Researcher: The target is a tautomerase cis-CaaD-like domain-containing protein from leotiomyceta: MPLWLIFHPDGTFEDDASKAAFSADITKYYTRIGLPAFYVVVNFIKMSENTVWVGGEKPKKPFIRITIDHIAVNLPNDDKIYRKAADGLDAVMKPHIDDKGYRSEFHVNETERRLWKIDGLHAPPFGSEEEKTWARDNRASPWEKSSL

The starting nanobody, numbered sequentially, is: EVQLVESGGGLVQPGGSLTLSCAASGFTIDLYLMAWYRQAPGKKRELVAGIVEDYLTRYMDSVKGRFTISRDNAKNSVYLQMNSLRAEDTAVYYCATADRSEEELPRGYADFNLWGQGTLVTVSS

Modelled complex:
């Protein structure tokens, strides 16, 4: 799990192609660091008319609001690293948001790994043979401590 | 020739610190997932930390907050700063790189194809 909740107004991300392109770029960002692809979940959440308000006003341009939860990815508590990570996430978003003339805001929550299950299973440790099996199969499967 | 060479291991007391270095030659590390593994006697080799670019990292749970992986692309090198060392950290530490082939990477973690010879870290009173 990285989980991306992408709140978007009518007229943005309307077709499967635009969603697929953004989701693929998001997924590639995390598979680079060894996360199984299926850990990456992207929800496109279409906002009804008049439900998006920024600073007490309706946006003049489409406004995309993104909430990102990280469990299997954790960063050292370091200001320079946090800034670089945010810039890296911006770079993933740029072709799909800025280049389309949209405005955006995002933030990242880091959450407790032990409060995380996939298909009723606890995820295997980073870099384990079991995580490698999950990545190859692109699905969760039982392993020795998956129910502990 | 493509190789990874570790250095900086040694004997240290509990609570002490060491910095491990890994120099790469024959390729540039810029586009690679770089990692530190360790293997204690009689145990399986385990991934300690991994890094992509100079900021995107993962750590095993038992070292998080104590160890920091970093890289310097200008020196073509990866580092592991180890602080608050414990007896349980005693192991041979290996630098490794993961394959980033698109055919394997769309689903995530690839096999690590290149390994250093290792550097011994002993944490003992």
């Amino acid at each position: 799990m990285p989980l991306w909740l992408i709140f978007h107004p009518d007229g943005t991300f309307e077709d499967d192609a635009s969603k697929a392109a953004f989701s693929a770029d998001i997924t590639k960002y995390y598979t680079r660091i060894g996360l199984p692809a299926f850990y990456v979940v992207v929800n496109f959440i279409k906002m009804s008319e008049n439900t998006v308000w920024v600073g007490g006003e309706k946006p003049k341009k489409p406004f995309i609001r993104i909430t990102i939860d990280h469990i299997a990815v954790n960063l050292p508590n370091d200001d320079k690293i946090y800034r670089k990570a945010a810039d890296g996430l911006d770079a993933v978003m740029k072709p799909h948001i800025d280049d389309k003339g949209y405005r955006s805001e995002f933030h990242v929550n880091e959450t407790e790994r032990r409060l995380w299950k996939i298909d009723g299973l606890h995820a295997p440790p980073f870099g384990s043979e079991e995580e490698k099996t999950w990545a190859r199969d692109n699905r969760a499967s039982p392993w020795e401590k998956s129910s502990l | 020739e493509v190789q990874l060479v570790e250095s900086g291991g040694g004997l240290v007391q509990p609570g002490g610190s060491l910095t491990l270095s890994c120099a790469a030659s024959g390729f540039t590390i810029d586009l690679y997932l770089m990692a530190w593994y360790r293997q204690a006697p009689g145990k399986k080799r385990e991934l300690v930390a991994g890094i992509v670019e100079d900021y995107l990292t993962r750590y095993m749970d038992s070292v998080k907050g104590r160890f920091t992986i970093s890289r310097d692309n200008a020196k073509n090198s990866v580092y592991l700063q180890m602080n608050s060392l414990r007896a349980e950290d005693t192991a041979v530490y290996y630098c490794a790189t993961a394959d980033r082939s698109e055919e394997e990477l769309p689903r995530g973690y690839a096999d690590f194809n290149l390994w250093g010879q290792g550097t011994l870290v002993t944490v003992s009173s």

Modeller: All structures and binding changes here are computed predictions, not laboratory measurements.

Researcher: With the starting design as the template, what does L33Y do? The binder's L33, in CDR1, rests against target I33.

Modeller: Computed binding goes down, so leucine stays. Tyrosine still touches I33, and the contacts alone don't explain the drop.

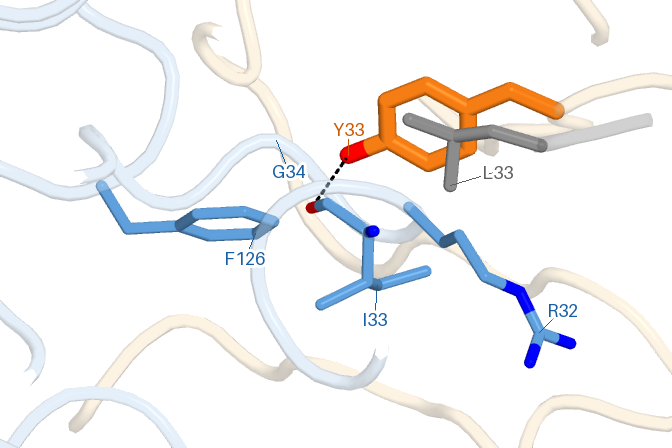
Binder L33Y, with the old side chain gray, the new one orange, and target R32, I33, G34 and F126 blue. Only one of the repeated predictions is pictured each time, with dashes for its possible hydrogen bonds; some don't hold up in repeat predictions, and the text doesn't count them.

Researcher: In CDR2, Y55 hydrogen-bonds to target Y29 and lies against K84 and A85. What about Y55R?

Modeller: That mutant is predicted to bind far worse, and it has no reliable placement on the target. Arginine may be unsuitable because it trades a flat ring for a positive charge beside target K84.

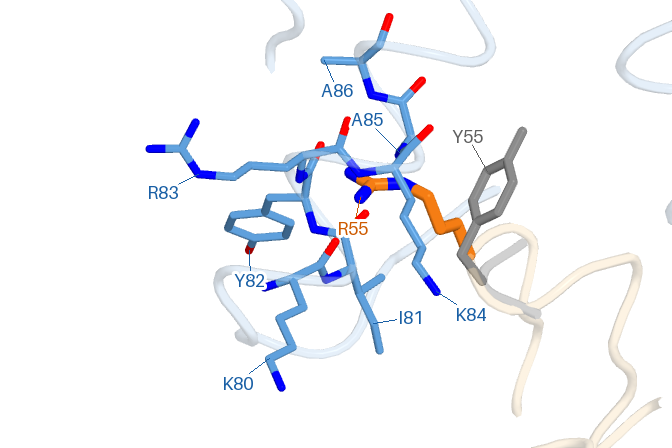
Y55R laid onto the template's pose, with target I81, K84 and A85.

Researcher: R58, also in CDR2, touches target I33, L35 and F126, hydrogen-bonds to the A72 backbone and forms a salt bridge with E131, while sitting near the positive R113. How does R58K fare?

Modeller: Computed binding falls sharply, leaving no trustworthy pose. Lysine keeps the charge, so arginine's reach and flat, hydrogen-bonding guanidinium group probably matter too.

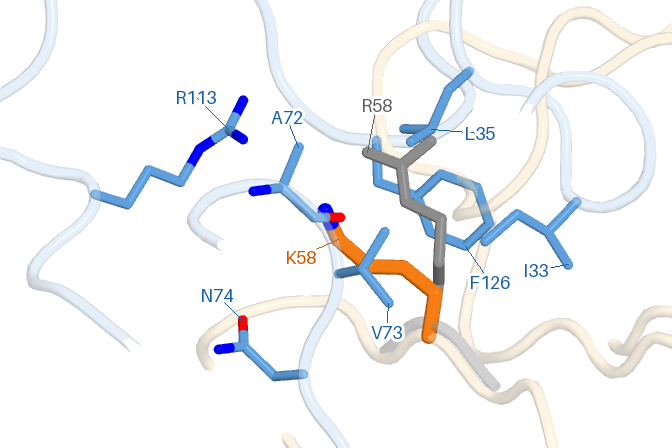
R58K laid onto the template's pose, with target I33, L35, A72, R113 and F126.

Researcher: E53 in CDR2 makes a salt bridge with target R32. What happens with E53R?

Modeller: It is predicted to be very harmful. The new contacts are uncertain, but reversing the charge presumably turns attraction to R32 into repulsion.

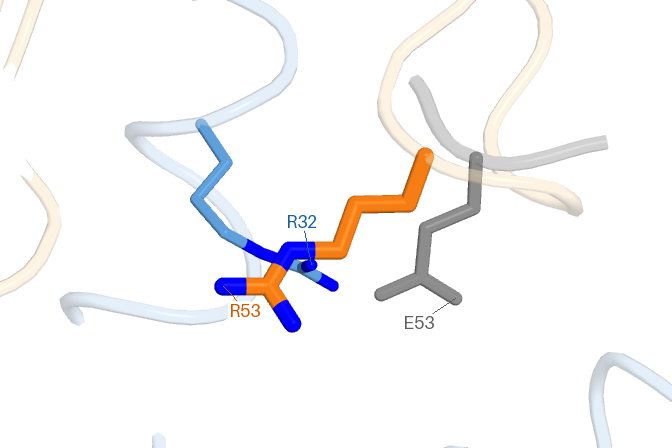
E53R laid onto the template's pose, beside target R32.

Researcher: And R107W? This CDR3 arginine pairs backbone to backbone with target A37, hydrogen-bonds to the R136 backbone and touches N138.

Modeller: The mutant is far less likely to bind, by the model, and finds no convincing position. A rigid, bulky indole may not fit where the slender arginine lies.

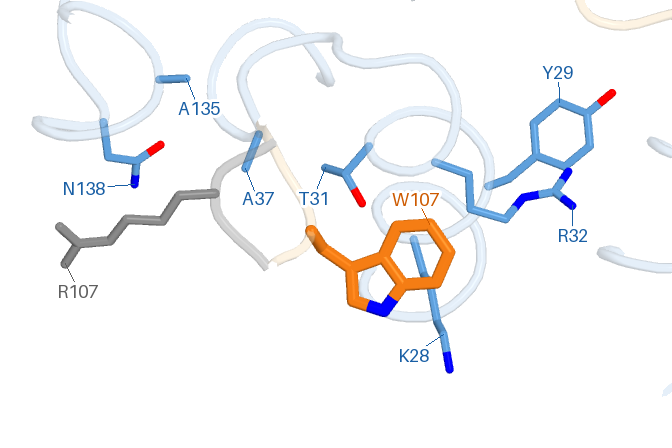
R107W laid onto the template's pose, with target T31, A37, A135 and N138.

Researcher: Back at Y55, what does Y55F do to the contacts with target Y29, K84 and A85?

Modeller: It is predicted to be harmless, with no real gain, so the template keeps tyrosine. Phenylalanine loses the hydrogen bond to Y29 but still leans on K84 and A85, suggesting that the ring matters more than the hydroxyl.

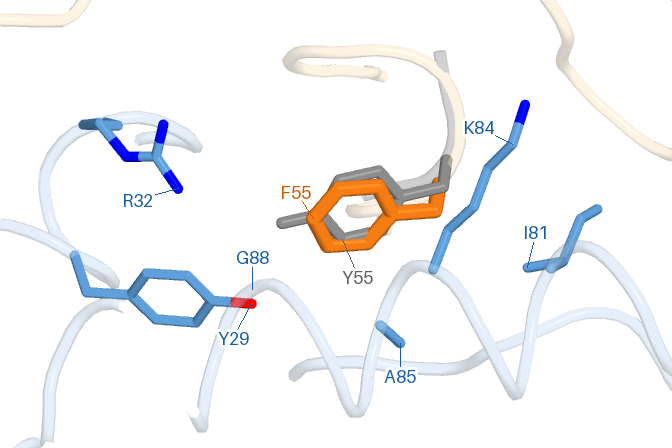
Y55F with target Y29, I81, K84 and A85.

Researcher: What about R58Y, where arginine meets target I33, L35 and F126 and bonds with A72 and E131?

Modeller: Computed binding goes down steeply, with no dependable pose. Tyrosine offers a surface for hydrophobic neighbours but cannot form the salt bridge. Together with R58K, this suggests the site needs both arginine's shape and its charge.

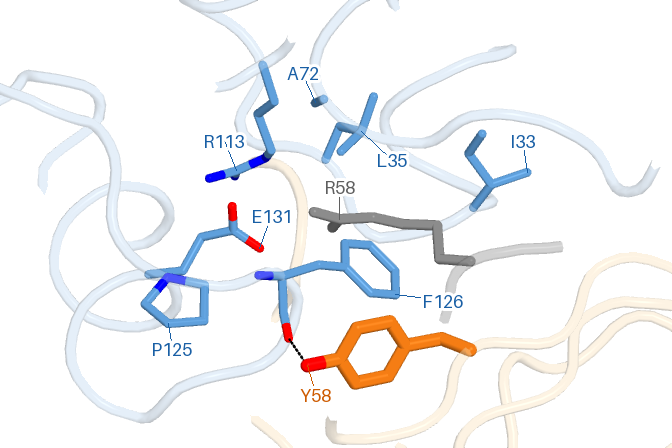
R58Y with target I33, L35, A72, F126 and E131.

Researcher: In CDR2, D54 lies against target K84 in a salt bridge, and L56 touches target Y29 and I33. How does D54E/L56F do?

Modeller: The pair is predicted to diminish binding greatly, and its contacts can't be read reliably. Glutamate's extra length might misplace the charge, or phenylalanine might crowd its neighbours. This mutant alone cannot separate the two.

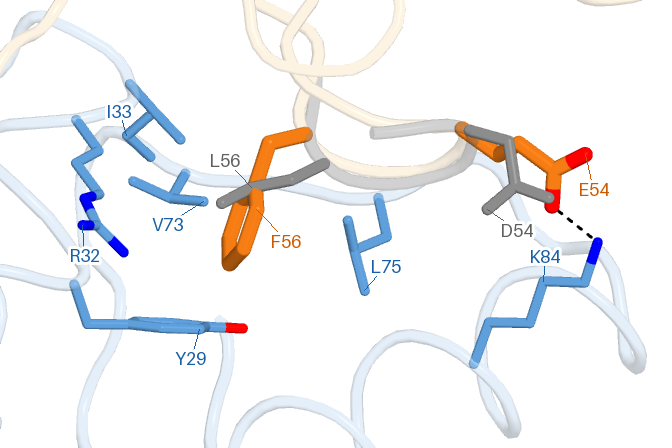
D54E/L56F with target Y29, I33, V73 and K84.

Researcher: And D54Q alone, at that salt bridge to target K84?

Modeller: It is predicted to bind much worse, so the template is still the starting design. No clear pose emerges, but glutamine is both neutral and longer than aspartate, and either difference could spoil the pairing with K84.

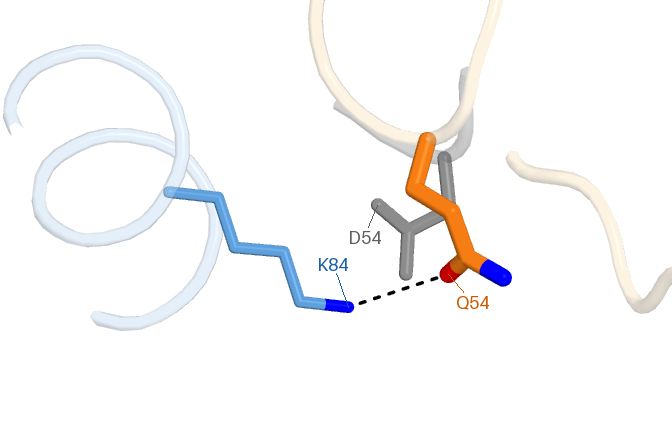
D54Q beside target K84.

Researcher: What about L56F/A110V? L56 touches target Y29 and I33, while A110 in CDR3 has no consistent target contact.

Modeller: Computed binding goes up, and this mutant becomes the template. F56 keeps those neighbours and adds target Y30 and V73, while V110 only grazes G34 and K132. The ring plausibly fills a hydrophobic hollow better, though neither substitution is isolated. The result also makes D54E the likelier culprit in D54E/L56F.

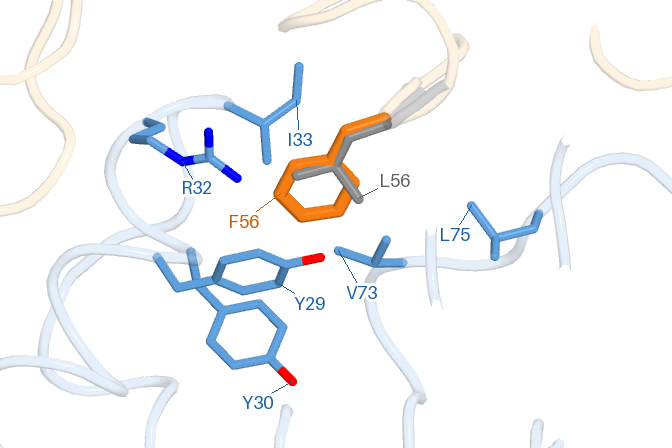
L56F with target Y29, Y30, I33 and V73.

Researcher: In this template, Y55 rests on target K84 and A85. What does Y55A do?

Modeller: The model makes it far less likely to bind and cannot place it with confidence. With phenylalanine tolerated but neither alanine nor arginine, the position seems to need an aromatic face against that target helix.

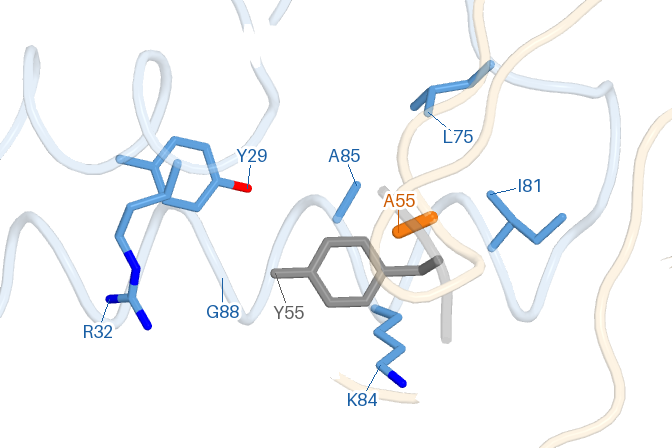
Y55A with target Y29, I81, K84 and A85.

Researcher: Y109 in CDR3 lies along target K132, A135 and R136. And Y109M?

Modeller: Computed binding drops a long way, so tyrosine stays. Methionine keeps A135 and R136 but loses K132. Elsewhere, binder Y37 gains a hydrogen bond to the target's G127 backbone, and binder R100 touches target R32 and bonds to its backbone. Meanwhile binder L33, V52 and F56 lose contact with target I33, R32 and Y30, respectively. The ring may help seat the whole nanobody, and the new bonds apparently don't repay the lost packing.

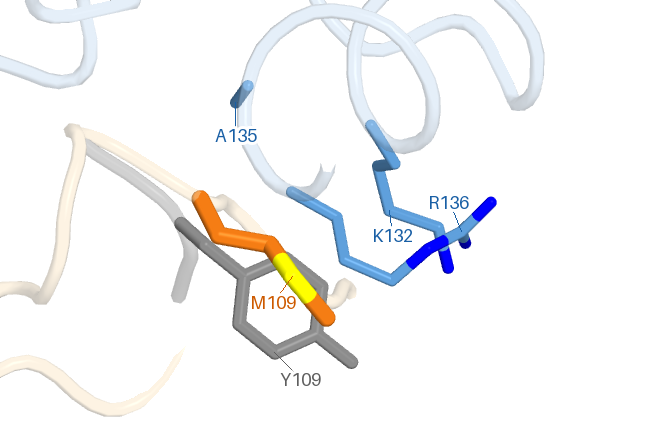
Y109M with target K132, A135 and R136.

Researcher: How about G108E/Y109H? G108 brushes target T31, G34, L35 and A135, next to Y109 on K132, A135 and R136.

Modeller: Together they are predicted to be very harmful, with no credible pose. Glutamate may lack room where glycine sits, and histidine offers a smaller, more polar ring. Either could be responsible.

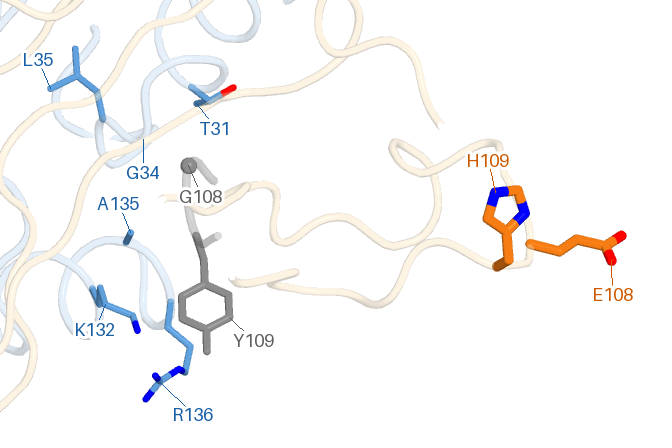
G108E/Y109H laid onto the template's pose, with target T31, G34, L35, K132, A135 and R136.

Researcher: The binder's Y32, in CDR1, makes no stable contact with the target. What does Y32R do?

Modeller: It is predicted to boost binding and joins the template. The new arginine has no stable target contact either. Binder Y55 regains its hydrogen bond to target Y29, but Y55F suggests that bond is worth little, so the gain remains largely unexplained.

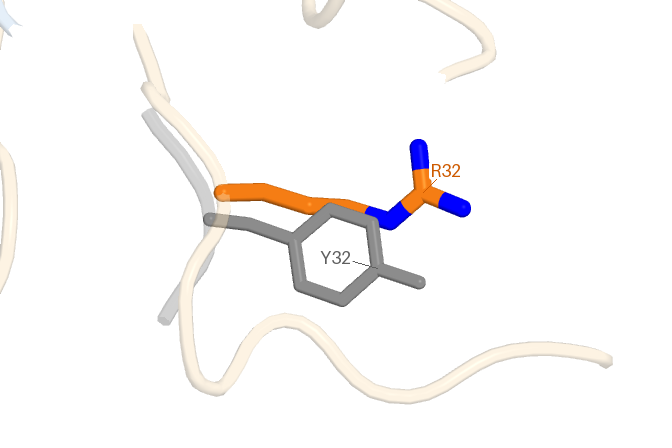
Binder Y32R, with no target residue close enough to draw.

Researcher: F56 sits among target Y29, Y30, I33 and V73. What happens with F56W?

Modeller: The mutant is predicted to bind far worse, so phenylalanine stays. Tryptophan keeps those neighbours, reaches target H70 and L75, and hydrogen-bonds to Y29. However, binder L33 loses target I33, and binder Y109 loses target A135. The larger ring may gain local contacts by levering other parts of the interface apart.

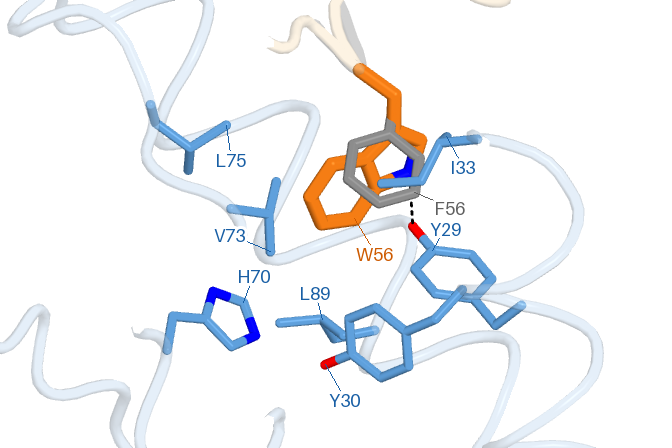
F56W with target Y29, Y30, I33, H70, V73 and L75.

Researcher: P106 in CDR3 only skims target T31 and A37. What about P106K?

Modeller: Computed binding goes up, and the template takes the lysine, which skims the same residues. Binder D111 recovers the salt bridge to target K132 seen in the starting design, while binder R58 loses its hydrogen bond to the target's A72 backbone. Replacing the rigid proline may let CDR3 settle more favorably.

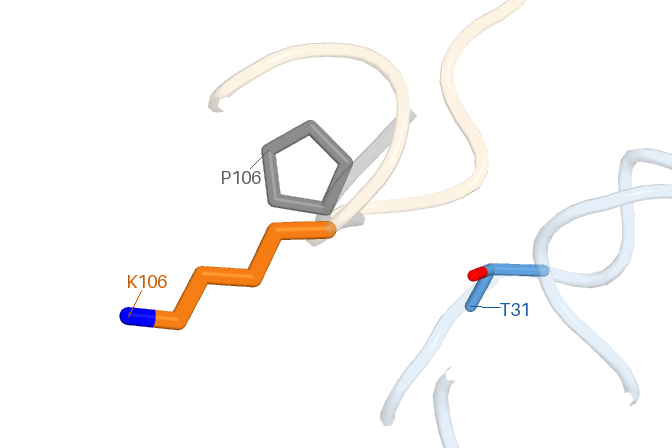
P106K beside target T31.

Researcher: Which design ranks highest overall?

Modeller: The one carrying Y32R/L56F/P106K/A110V. It is predicted to bind far better than the start, with a confidently modelled interface: EVQLVESGGGLVQPGGSLTLSCAASGFTIDLRLMAWYRQAPGKKRELVAGIVEDYFTRYMDSVKGRFTISRDNAKNSVYLQMNSLRAEDTAVYYCATADRSEEELKRGYVDFNLWGQGTLVTVSS

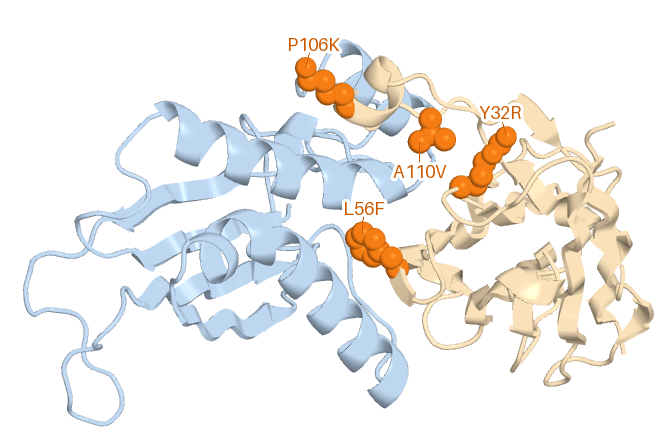
The final complex, with the target pale blue, the binder pale orange and side chains that differ from the start as orange spheres.

Researcher: What does this target want from a binder?

Modeller: The predictions favor a CDR2 that combines hydrophobic packing with matched charges. That means tyrosine or phenylalanine at binder position 55, against target K84 and A85, and probably phenylalanine at 56, among target Y29, Y30, I33 and V73. Around them, binder E53 pairs with target R32, the short acidic D54 with target K84, and R58 with target E131.

In CDR3, they favor R107 near target A37 and N138, and Y109 along the target helix bearing K132 and R136. Arginine at binder position 32 and lysine at 106 also help computed binding, apparently indirectly.

They disfavor reversing the charge at 53, neutralizing or probably lengthening 54, dropping the rings at 55 and 109, and replacing R58, even with lysine. Tyrosine at 33 and tryptophan at 56 or 107 are also best avoided: a bigger side chain can touch more of this target and still be predicted to bind worse.